# Fitting a minibinder to a histidine kinase-like surface

How do you cover a patch of methionines surrounded by charged side chains? The methionines invite hydrophobic packing, while the lysines, arginines and carboxylates around them are costly to pull out of water without a suitable partner. That is the problem posed by this target, a bacterial histidine kinase/HSP90-like ATPase domain-containing protein.

Target sequence: MIENVYNYQENLKKDGVYFSVTGPFSHILMEGIADILKKKMTLENIKMSTMMNVYSVVVEQVQNIIRYSAEVIPGEIMGEKNPEIRLGTLVVGYEDEHYFVVSGNQVRNTDAKRLRERLTALRLMTKDELKQHYKEQRRKDREPTSQGAGLGFIEIARKAERLEFDFHPINETVSFFSLRIIV

Starting minibinder, 91 residues: GEETRRERREAYGYLVWLANLQLDELRERAKALTPEDERELNGKVDEAEAPVREFKPENVDAPDPPDDASDVLDAIIDEFDRIADEIRRLA

A model of the two together, with the target as the first chain:
């Protein structure tokens, strides 16, 4: 175990990873990630606009894990009063002159088809189409019979130069959903 | 829905919070300029701040983000680089 930590670190460096988090996700991570990004990007003289755009994607992906991951543990185990705690992975890094943000979490197979269709559609939209799509979805979300809007994925797509995703079957009930955003 | 509204409010709050940290950083960098140039650049920072000035992320009773929140944030983000570049040029 400990002998492999060096190899693990070297592989992360090869992939351009600044940091990764695997485990329980909560809103505490938002401020911590912002601090890490601010320090790292300031030391590397990275544009303030790039920092904001990367963080925007992080916020949306962390929210998605916190709310929708199908891998759940009781909040009491984590010292929190009675909320469900959801598990996932977030990776932020830099490769090929672009920042990337990768998220991963389990999703129910019954949701995977709809998510695939949604992300496929968003990936094909221009930035102007995404802006118009956001306005339409926000208006529909205010209606009493709304089935929800996924506004977070639209914001992610607006910030992405490229959006990649994958659904890896785990068993008959869940798949592992990966979302890679090139900023 | 109510849950989507809360999600959008929370996301906006995190971005406004970071934007305020960046605005403060620009004010700090402007201290390296002459008093006249510092005053001019702080004026530009104040103008960039204006659309989000009344939103306080920690105040759960504050008004909802505007309908054009994404455009508001994009405009502020665009100004960060311009102001930072001008400070660097004048310093």
């Amino acid at each position: 175990m400990i002998e492999n930590v060096y190899n693990y670190q070297e592989n992360l460096k090869k992939d351009g990873v600044y940091f990764s988090v695997t485990g329980p996700f909560s809103h505490i991570l938002m401020e911590g990630i912002a601090d890490i990004l601010k320090k790292k990007m300031t030391l590397e003289n990275i544009k303030m606009s790039t920092m904001m755009n990367v963080y925007s994607v992080v916020v949306e992906q962390v929210q998605n894990i916190i709310r929708y991951s199908a891998e759940v543990i009781p909040g009491e185990i984590m010292g929190e009063k009675n909320p469900e705690i959801r598990l996932g992975t977030l990776v932020v890094g830099y490769e090929d002159e672009h920042y990337f943000v990768v998220s991963g979490n389990q999703v129910r197979n019954t949701d995977a088809k709809r998510l695939r269709e949604r992300l496929t559609a968003l990936r094909l939209m221009t930035k102007d189409e995404l802006k118009q799509h956001y306005k339409e979805q926000r208006r529909k979300d205010r209606e009493p019979t709304s089935q929800g809007a996924g506004l977070g994925f639209i914001e992610i797509a607006r910030k992405a130069e490229r959006l990649e995703f994958d659904f890896h079957p785990i068993n008959e009930t869940v798949s592992f959903f990966s979302l890679r955003i090139i900023v | 829905g109510e849950e989507t509204r809360r999600e959008r409010r929370e996301a906006y709050g995190y971005l406004v919070w970071l934007a305020n940290l960046q605005l403060d950083e620009l004010r700090e960098r402007a201290k390296a300029l002459t008093p006249e140039d510092e005053r001019e650049l702080n004026g530009k920072v104040d103008e960039a701040e204006a659309p989000v000035r009344e939103f306080k992320p920690e105040n759960v009773d504050a008004p909802d983000p505007p309908d054009d929140a994404s455009d508001v944030l994009d405009a502020i983000i665009d100004e960060f680089d311009r102001i930072a570049d001008e400070i660097r040029r004048l310093a």

The structures here are computed, so every effect on binding is a prediction rather than a measurement. Each round modifies the best design so far, called the baseline, and only an improvement replaces it.

## The first helix

Round 1 is p.Glu7Leu. Binder Glu7 forms a salt bridge with target Arg67 and a backbone hydrogen bond to target Gln63. Against the baseline, the substitution is predicted to make a poorer binder. Leucine keeps the backbone bond and still touches Arg67, but the salt bridge goes, and binder Arg8 loses target Glu60, Gln63 and Leu151. That disturbance next door may matter more than the missing charge.

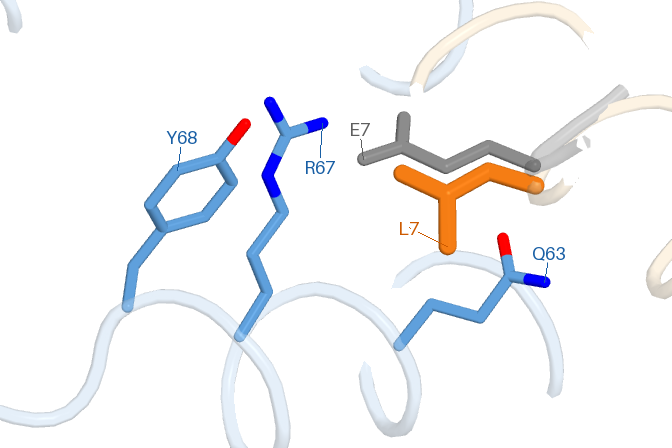
The p.Glu7Leu site with target Gln63, Arg67 and Tyr68, showing the old side chain in gray, the new one in orange and target residues in blue. Here and below, any dashes link polar atoms that lie close in one sampled model; the text follows the consensus of the predictions, so the two can differ.

Round 2 is p.Arg8Asn/p.Leu18Gln/p.Gln22Lys. Binder Arg8 pairs with target Glu60, Leu18 rests against target Met52 and Tyr55, and Gln22 meets target Met48 and Met51. Under these substitutions, the interface is expected to become much weaker. No reliable bound arrangement emerges. Removing a salt bridge while putting polar groups against methionines is a plausible cause, though no single change can be blamed.

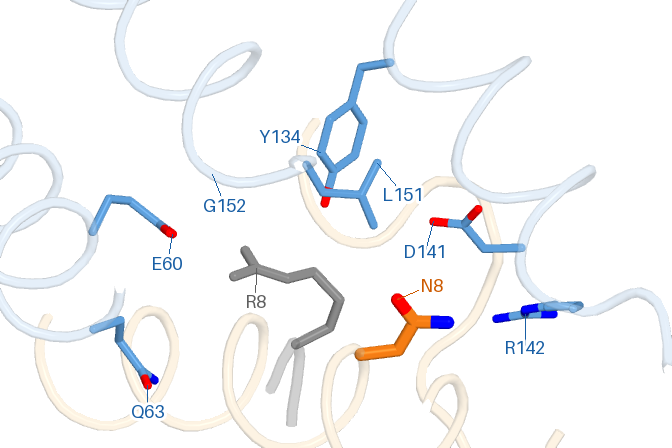
The p.Arg8Asn site, with target residues including Glu60, Gln63 and Leu151.

Round 3, p.Glu25Lys, reverses the charge of a residue lying against target Met48. For this variant, predicted binding deteriorates sharply. Lysine still touches Met48, but binder Gly1 and Thr4 lose hydrogen bonds to target Asp141. The local packing does not explain the drop, although target Lys38 may make this area better suited to an acid.

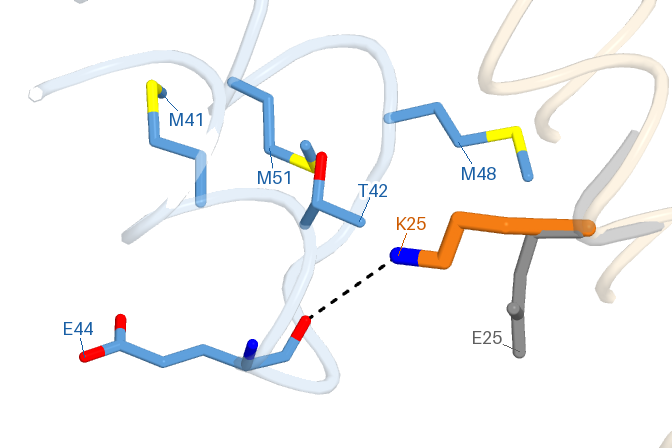
The p.Glu25Lys site near target Met41, Thr42 and Met48, with the old binder superimposed on the new pose.

Round 4 is p.Trp17Tyr, where the tryptophan lies across target Glu31 and Ala34. The binder bearing it is predicted to stick better than the baseline. Tyrosine preserves that packing and adds a hydrogen bond to target Asp35. Binder Leu18 and Leu21 also reach target Ala34, and binder Tyr12 bonds to target Glu155. The smaller ring may let the helix settle more snugly. Tyr17 is carried forward.

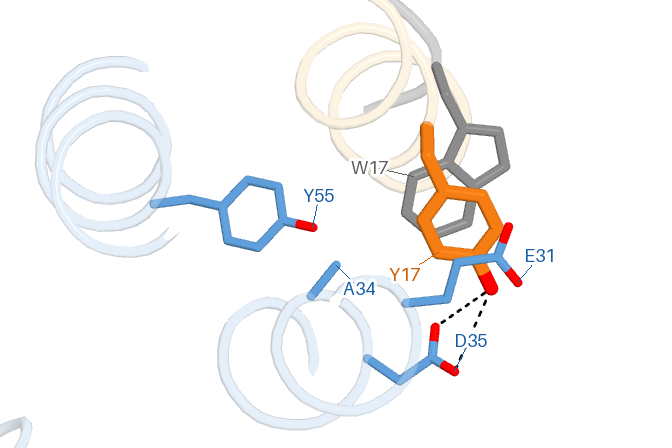
The p.Trp17Tyr site with target Glu31, Ala34, Asp35 and Tyr55.

## The loop and the charged rim

Round 5 is p.Glu25Arg/p.Pro65Leu/p.Arg88Ala. In the new baseline, binder Glu25 makes a salt bridge with target Lys38 and a hydrogen bond to target Thr42. The Pro65 backbone bonds to target Arg138, and Arg88 grazes target Asn45. This variant is computed to bind worse. Leu65 keeps the backbone bond and Ala88 has no lasting contact, while Arg25 loses both polar interactions, making it the likeliest cause.

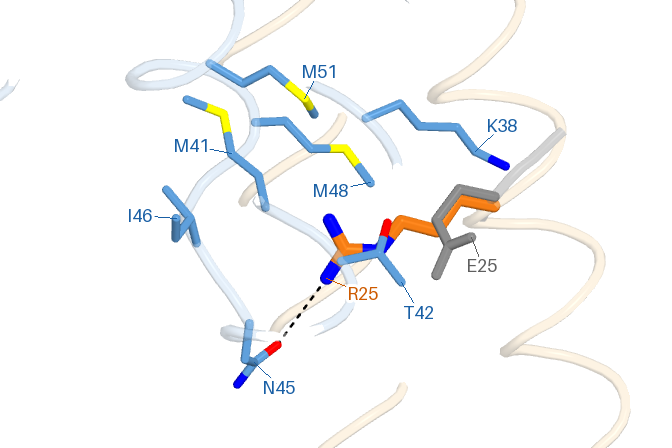
The p.Glu25Arg site, with target residues including Lys38, Met41, Thr42 and Met48.

Round 6, p.Asp67Ser, removes a loop carboxylate that pairs with target Arg138 and leans on target Lys135. It is predicted to leave binding essentially unchanged. Serine holds no persistent contact, which suggests that the salt bridge adds little, as is common where water competes for the charges.

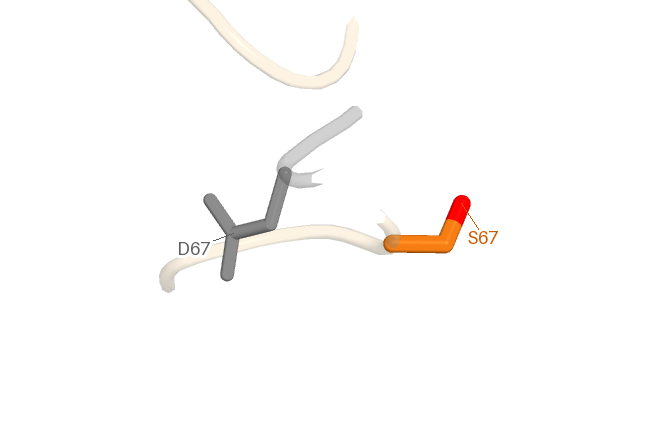
The p.Asp67Ser site, with the old binder overlaid on the new pose and no target residue near enough to draw.

Round 7 is p.Glu3Arg/p.Glu7Met/p.Tyr17His. Both binder glutamates pair with target Arg67, and Tyr17 contacts target Glu31, Ala34 and Asp35. The modelled interface becomes neither clearly stronger nor weaker. Yet Arg3 puts a positive charge near Arg67, Met7 lies against target Gln63, and His17 retains only Glu31. The contacts do not explain this tolerance, but neither Glu7 nor Tyr17 appears indispensable in this combination.

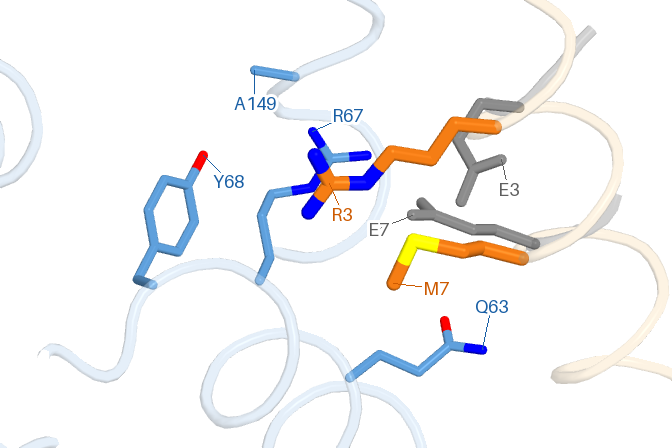
The p.Glu3Arg/p.Glu7Met sites with target Gln63, Arg67, Tyr68 and Ala149.

Round 8 is p.Arg6Asn/p.Arg29Lys/p.Asp64Arg. Binder Arg6 has no regular partner, Arg29 skims target Met41, Thr42, Asn45 and Met48, and Asp64 brushes target Arg138. Predicted binding stays about the same. Lys29 just reaches Asn45, and the other new residues stay clear of the target, so there is probably little here to lose.

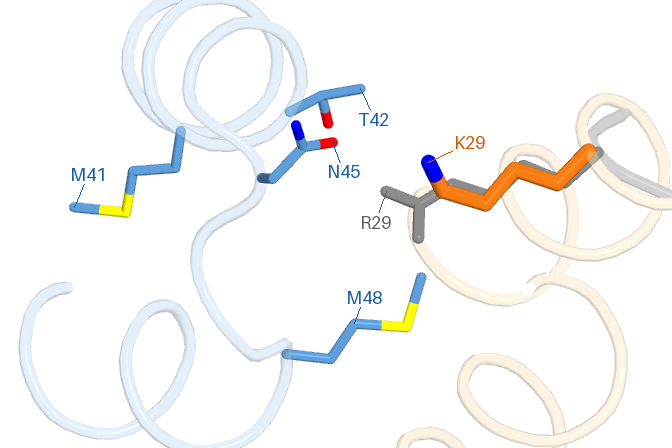
The p.Arg29Lys site with target Met41, Thr42, Asn45 and Met48.

## The N-terminus and the face of the first helix

Round 9 is p.Gly1Tyr/p.Tyr12Lys/p.Glu25His. The binder's Gly1 backbone bonds to target Asp141, Tyr12 bonds to target Glu155, and Glu25 engages target Lys38 and Thr42. This binder is expected to stick less well than the baseline. Tyr1 and Lys12 find no stable partners, and binder Thr4 also lets go. His25 still packs but makes neither the salt bridge nor the hydrogen bond. That fits a preference for glutamate, though the other losses could contribute.

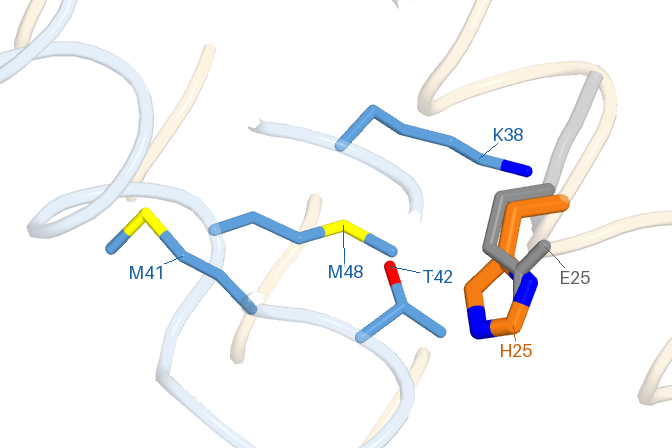
The p.Glu25His site with target Lys38, Met41, Thr42 and Met48.

Round 10 is p.Glu7Asn/p.Arg8Thr/p.Leu15His. Binder Glu7 and Arg8 pair with target Arg67 and Glu60, respectively, while Leu15 nestles against target Met52, Tyr55 and Ser56. The variant is predicted to bind far worse. Asn7 hydrogen-bonds to Arg67, and Thr8 hardly reaches the target. His15 bonds to Glu60 but leaves Met52 and Tyr55. The new hydrogen bonds apparently cannot repay the lost salt bridges and hydrophobic packing.

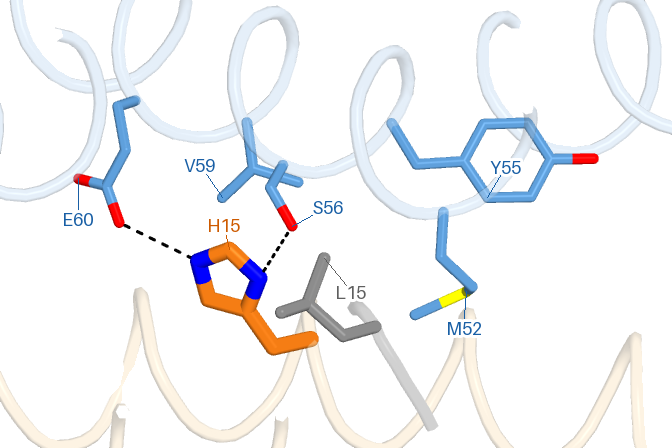
The p.Leu15His site with target Met52, Tyr55, Ser56, Val59 and Glu60.

## The edges of the site

Round 11, p.Pro66Ser, changes a loop residue whose backbone bonds to target Arg138. Against the baseline, it is predicted to make little difference. Ser66 loses that contact, while the backbone of binder Asp61 picks up target Arg142. The loop seems able to trade one interaction for another.

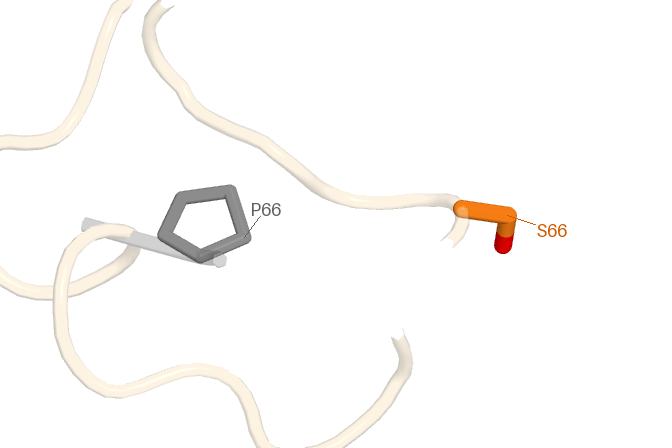
The p.Pro66Ser site, with the old binder aligned to the new pose and no target residue within drawing range.

Round 12 is p.Glu3Asp/p.Leu21Met/p.Asp64Glu. Binder Glu3 pairs with target Arg67, Leu21 covers target Ala34, Asp35 and Lys38, and Asp64 lightly touches target Arg138. Under these substitutions, the modelled interface weakens. Met21 keeps the same neighbors, but Asp3 and Glu64 hold no contact, and binder Gly1 and Thr4 lose bonds to target Asp141. Those bonds also vanish in round 7 without a net penalty, so the cause is unclear.

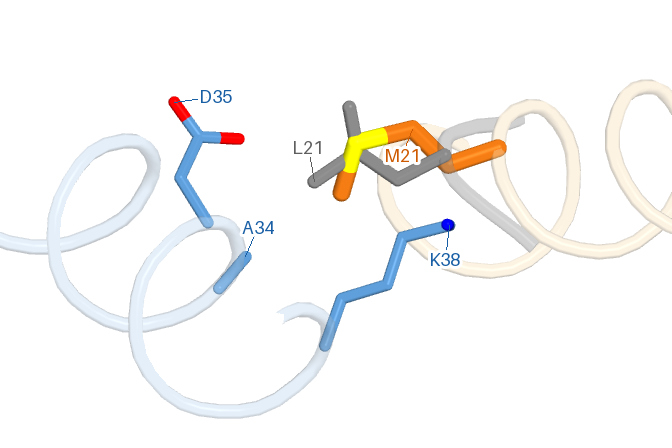
The p.Leu21Met site with target Ala34, Asp35 and Lys38.

Round 13, p.Arg88Gln, neutralizes a third-helix residue that grazes target Asn45. Binding is expected to persist largely unchanged. Glutamine makes no lasting contact, suggesting that the arginine contributes little.

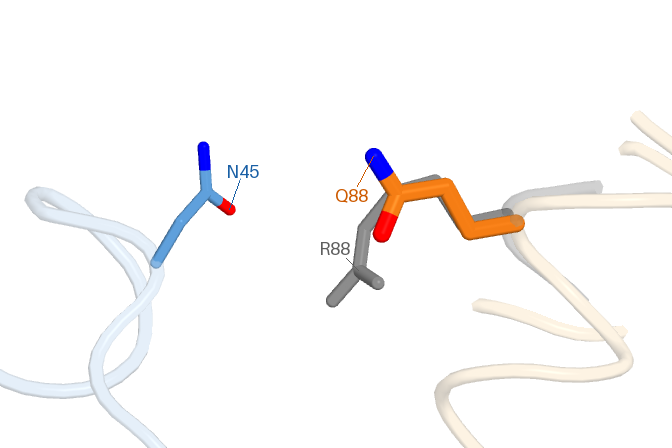
The p.Arg88Gln site with target Asn45.

## In and around the methionine patch

Round 14 is p.Leu18Arg/p.Asp67Asn/p.Ile77Leu. Binder Leu18 sits against target Ala34, Met52 and Tyr55, Asp67 pairs with target Arg138, and Ile77 covers target Met48, Ser49 and Met52. This binder is predicted to stick far worse than the baseline, and it cannot be placed on the target with confidence. Burying a charge at position 18 is the leading suspect, since round 2 also puts a polar residue there, but neither round isolates that change.

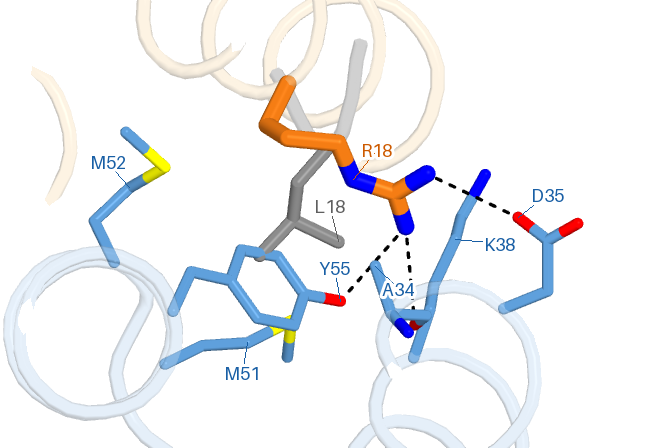
The p.Leu18Arg site, with target residues including Ala34, Met51, Met52 and Tyr55.

Round 15, p.Arg88Val, returns to the arginine beside target Asn45. The variant is computed to bind about as well as the baseline. Valine, like glutamine, stays out of steady contact, consistent with a position outside the working interface.

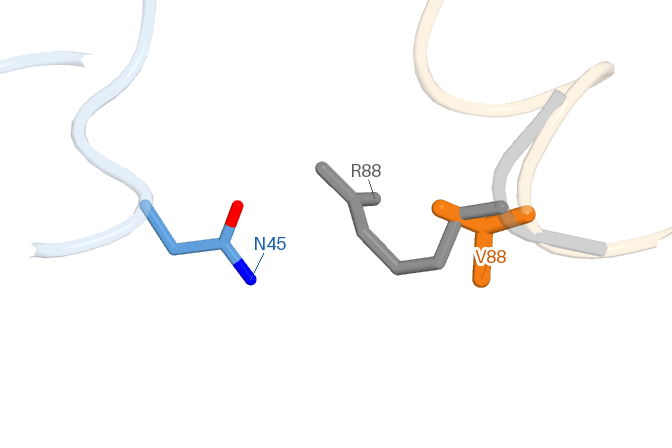
The p.Arg88Val site with target Asn45.

Round 16 is p.Gln22Met/p.Pro57Ala/p.Phe80Leu. Binder Gln22 touches target Met41 and Met48 and bonds to the latter's backbone. Pro57, in the second helix, has no regular target contact, and Phe80 rests on target Met48. Against the baseline, these substitutions are predicted to make a better binder. Met22 gives up the hydrogen bond but fits among target Met41, Met48, Met51 and Met52. Ala57 stays clear, Leu80 only brushes Met48, and binder Asp64 gains salt bridges with target Arg138 and Arg142. A flexible, nonpolar side chain among the methionines is an appealing explanation, though the credit belongs to the set. All three substitutions are kept.

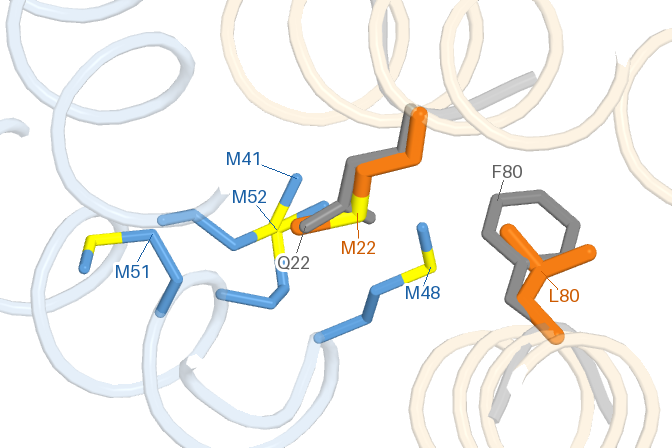
The p.Gln22Met/p.Phe80Leu sites with target Met41, Met48, Met51 and Met52.

## The whole interface

The best design carries p.Trp17Tyr/p.Gln22Met/p.Pro57Ala/p.Phe80Leu. It is predicted to bind far better than the starting design, with a confidently modelled interface.

Final sequence: GEETRRERREAYGYLVYLANLMLDELRERAKALTPEDERELNGKVDEAEAPVREFKAENVDAPDPPDDASDVLDAIIDELDRIADEIRRLA

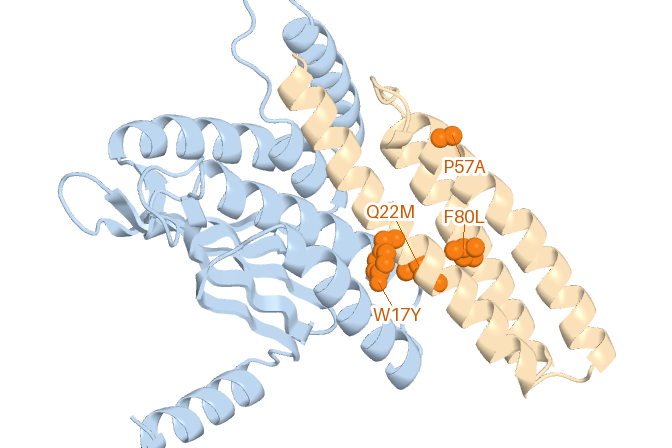
The final complex, with the target in pale blue, the binder in pale orange and the side chains that differ from the start as orange spheres.

The predictions favor a hydrophobic center. Binder Leu15, Leu18, Met22, Leu26 and Ile77 cover the region around target Met48, Met52 and Tyr55, with binder Tyr14 and Leu21 extending the packing. At binder position 17, tyrosine is favored over tryptophan, perhaps because it both packs and reaches target Asp35.

Around that center, they favor matching polar partners: glutamate at binder position 25 for target Lys38 and Thr42, and probably arginine at position 8 for target Glu60. Binder Asp81 bonds to target Met48 and Ser49 in both the starting and final models, though no round tests it. Binder positions 66, 67 and 88 tolerate the single substitutions tried.

The predictions argue against lysine, and probably arginine or histidine, at binder position 25, and against leucine at position 7. They also caution against polar or charged side chains at positions 15 and 18, since every combination containing one is predicted to bind far worse.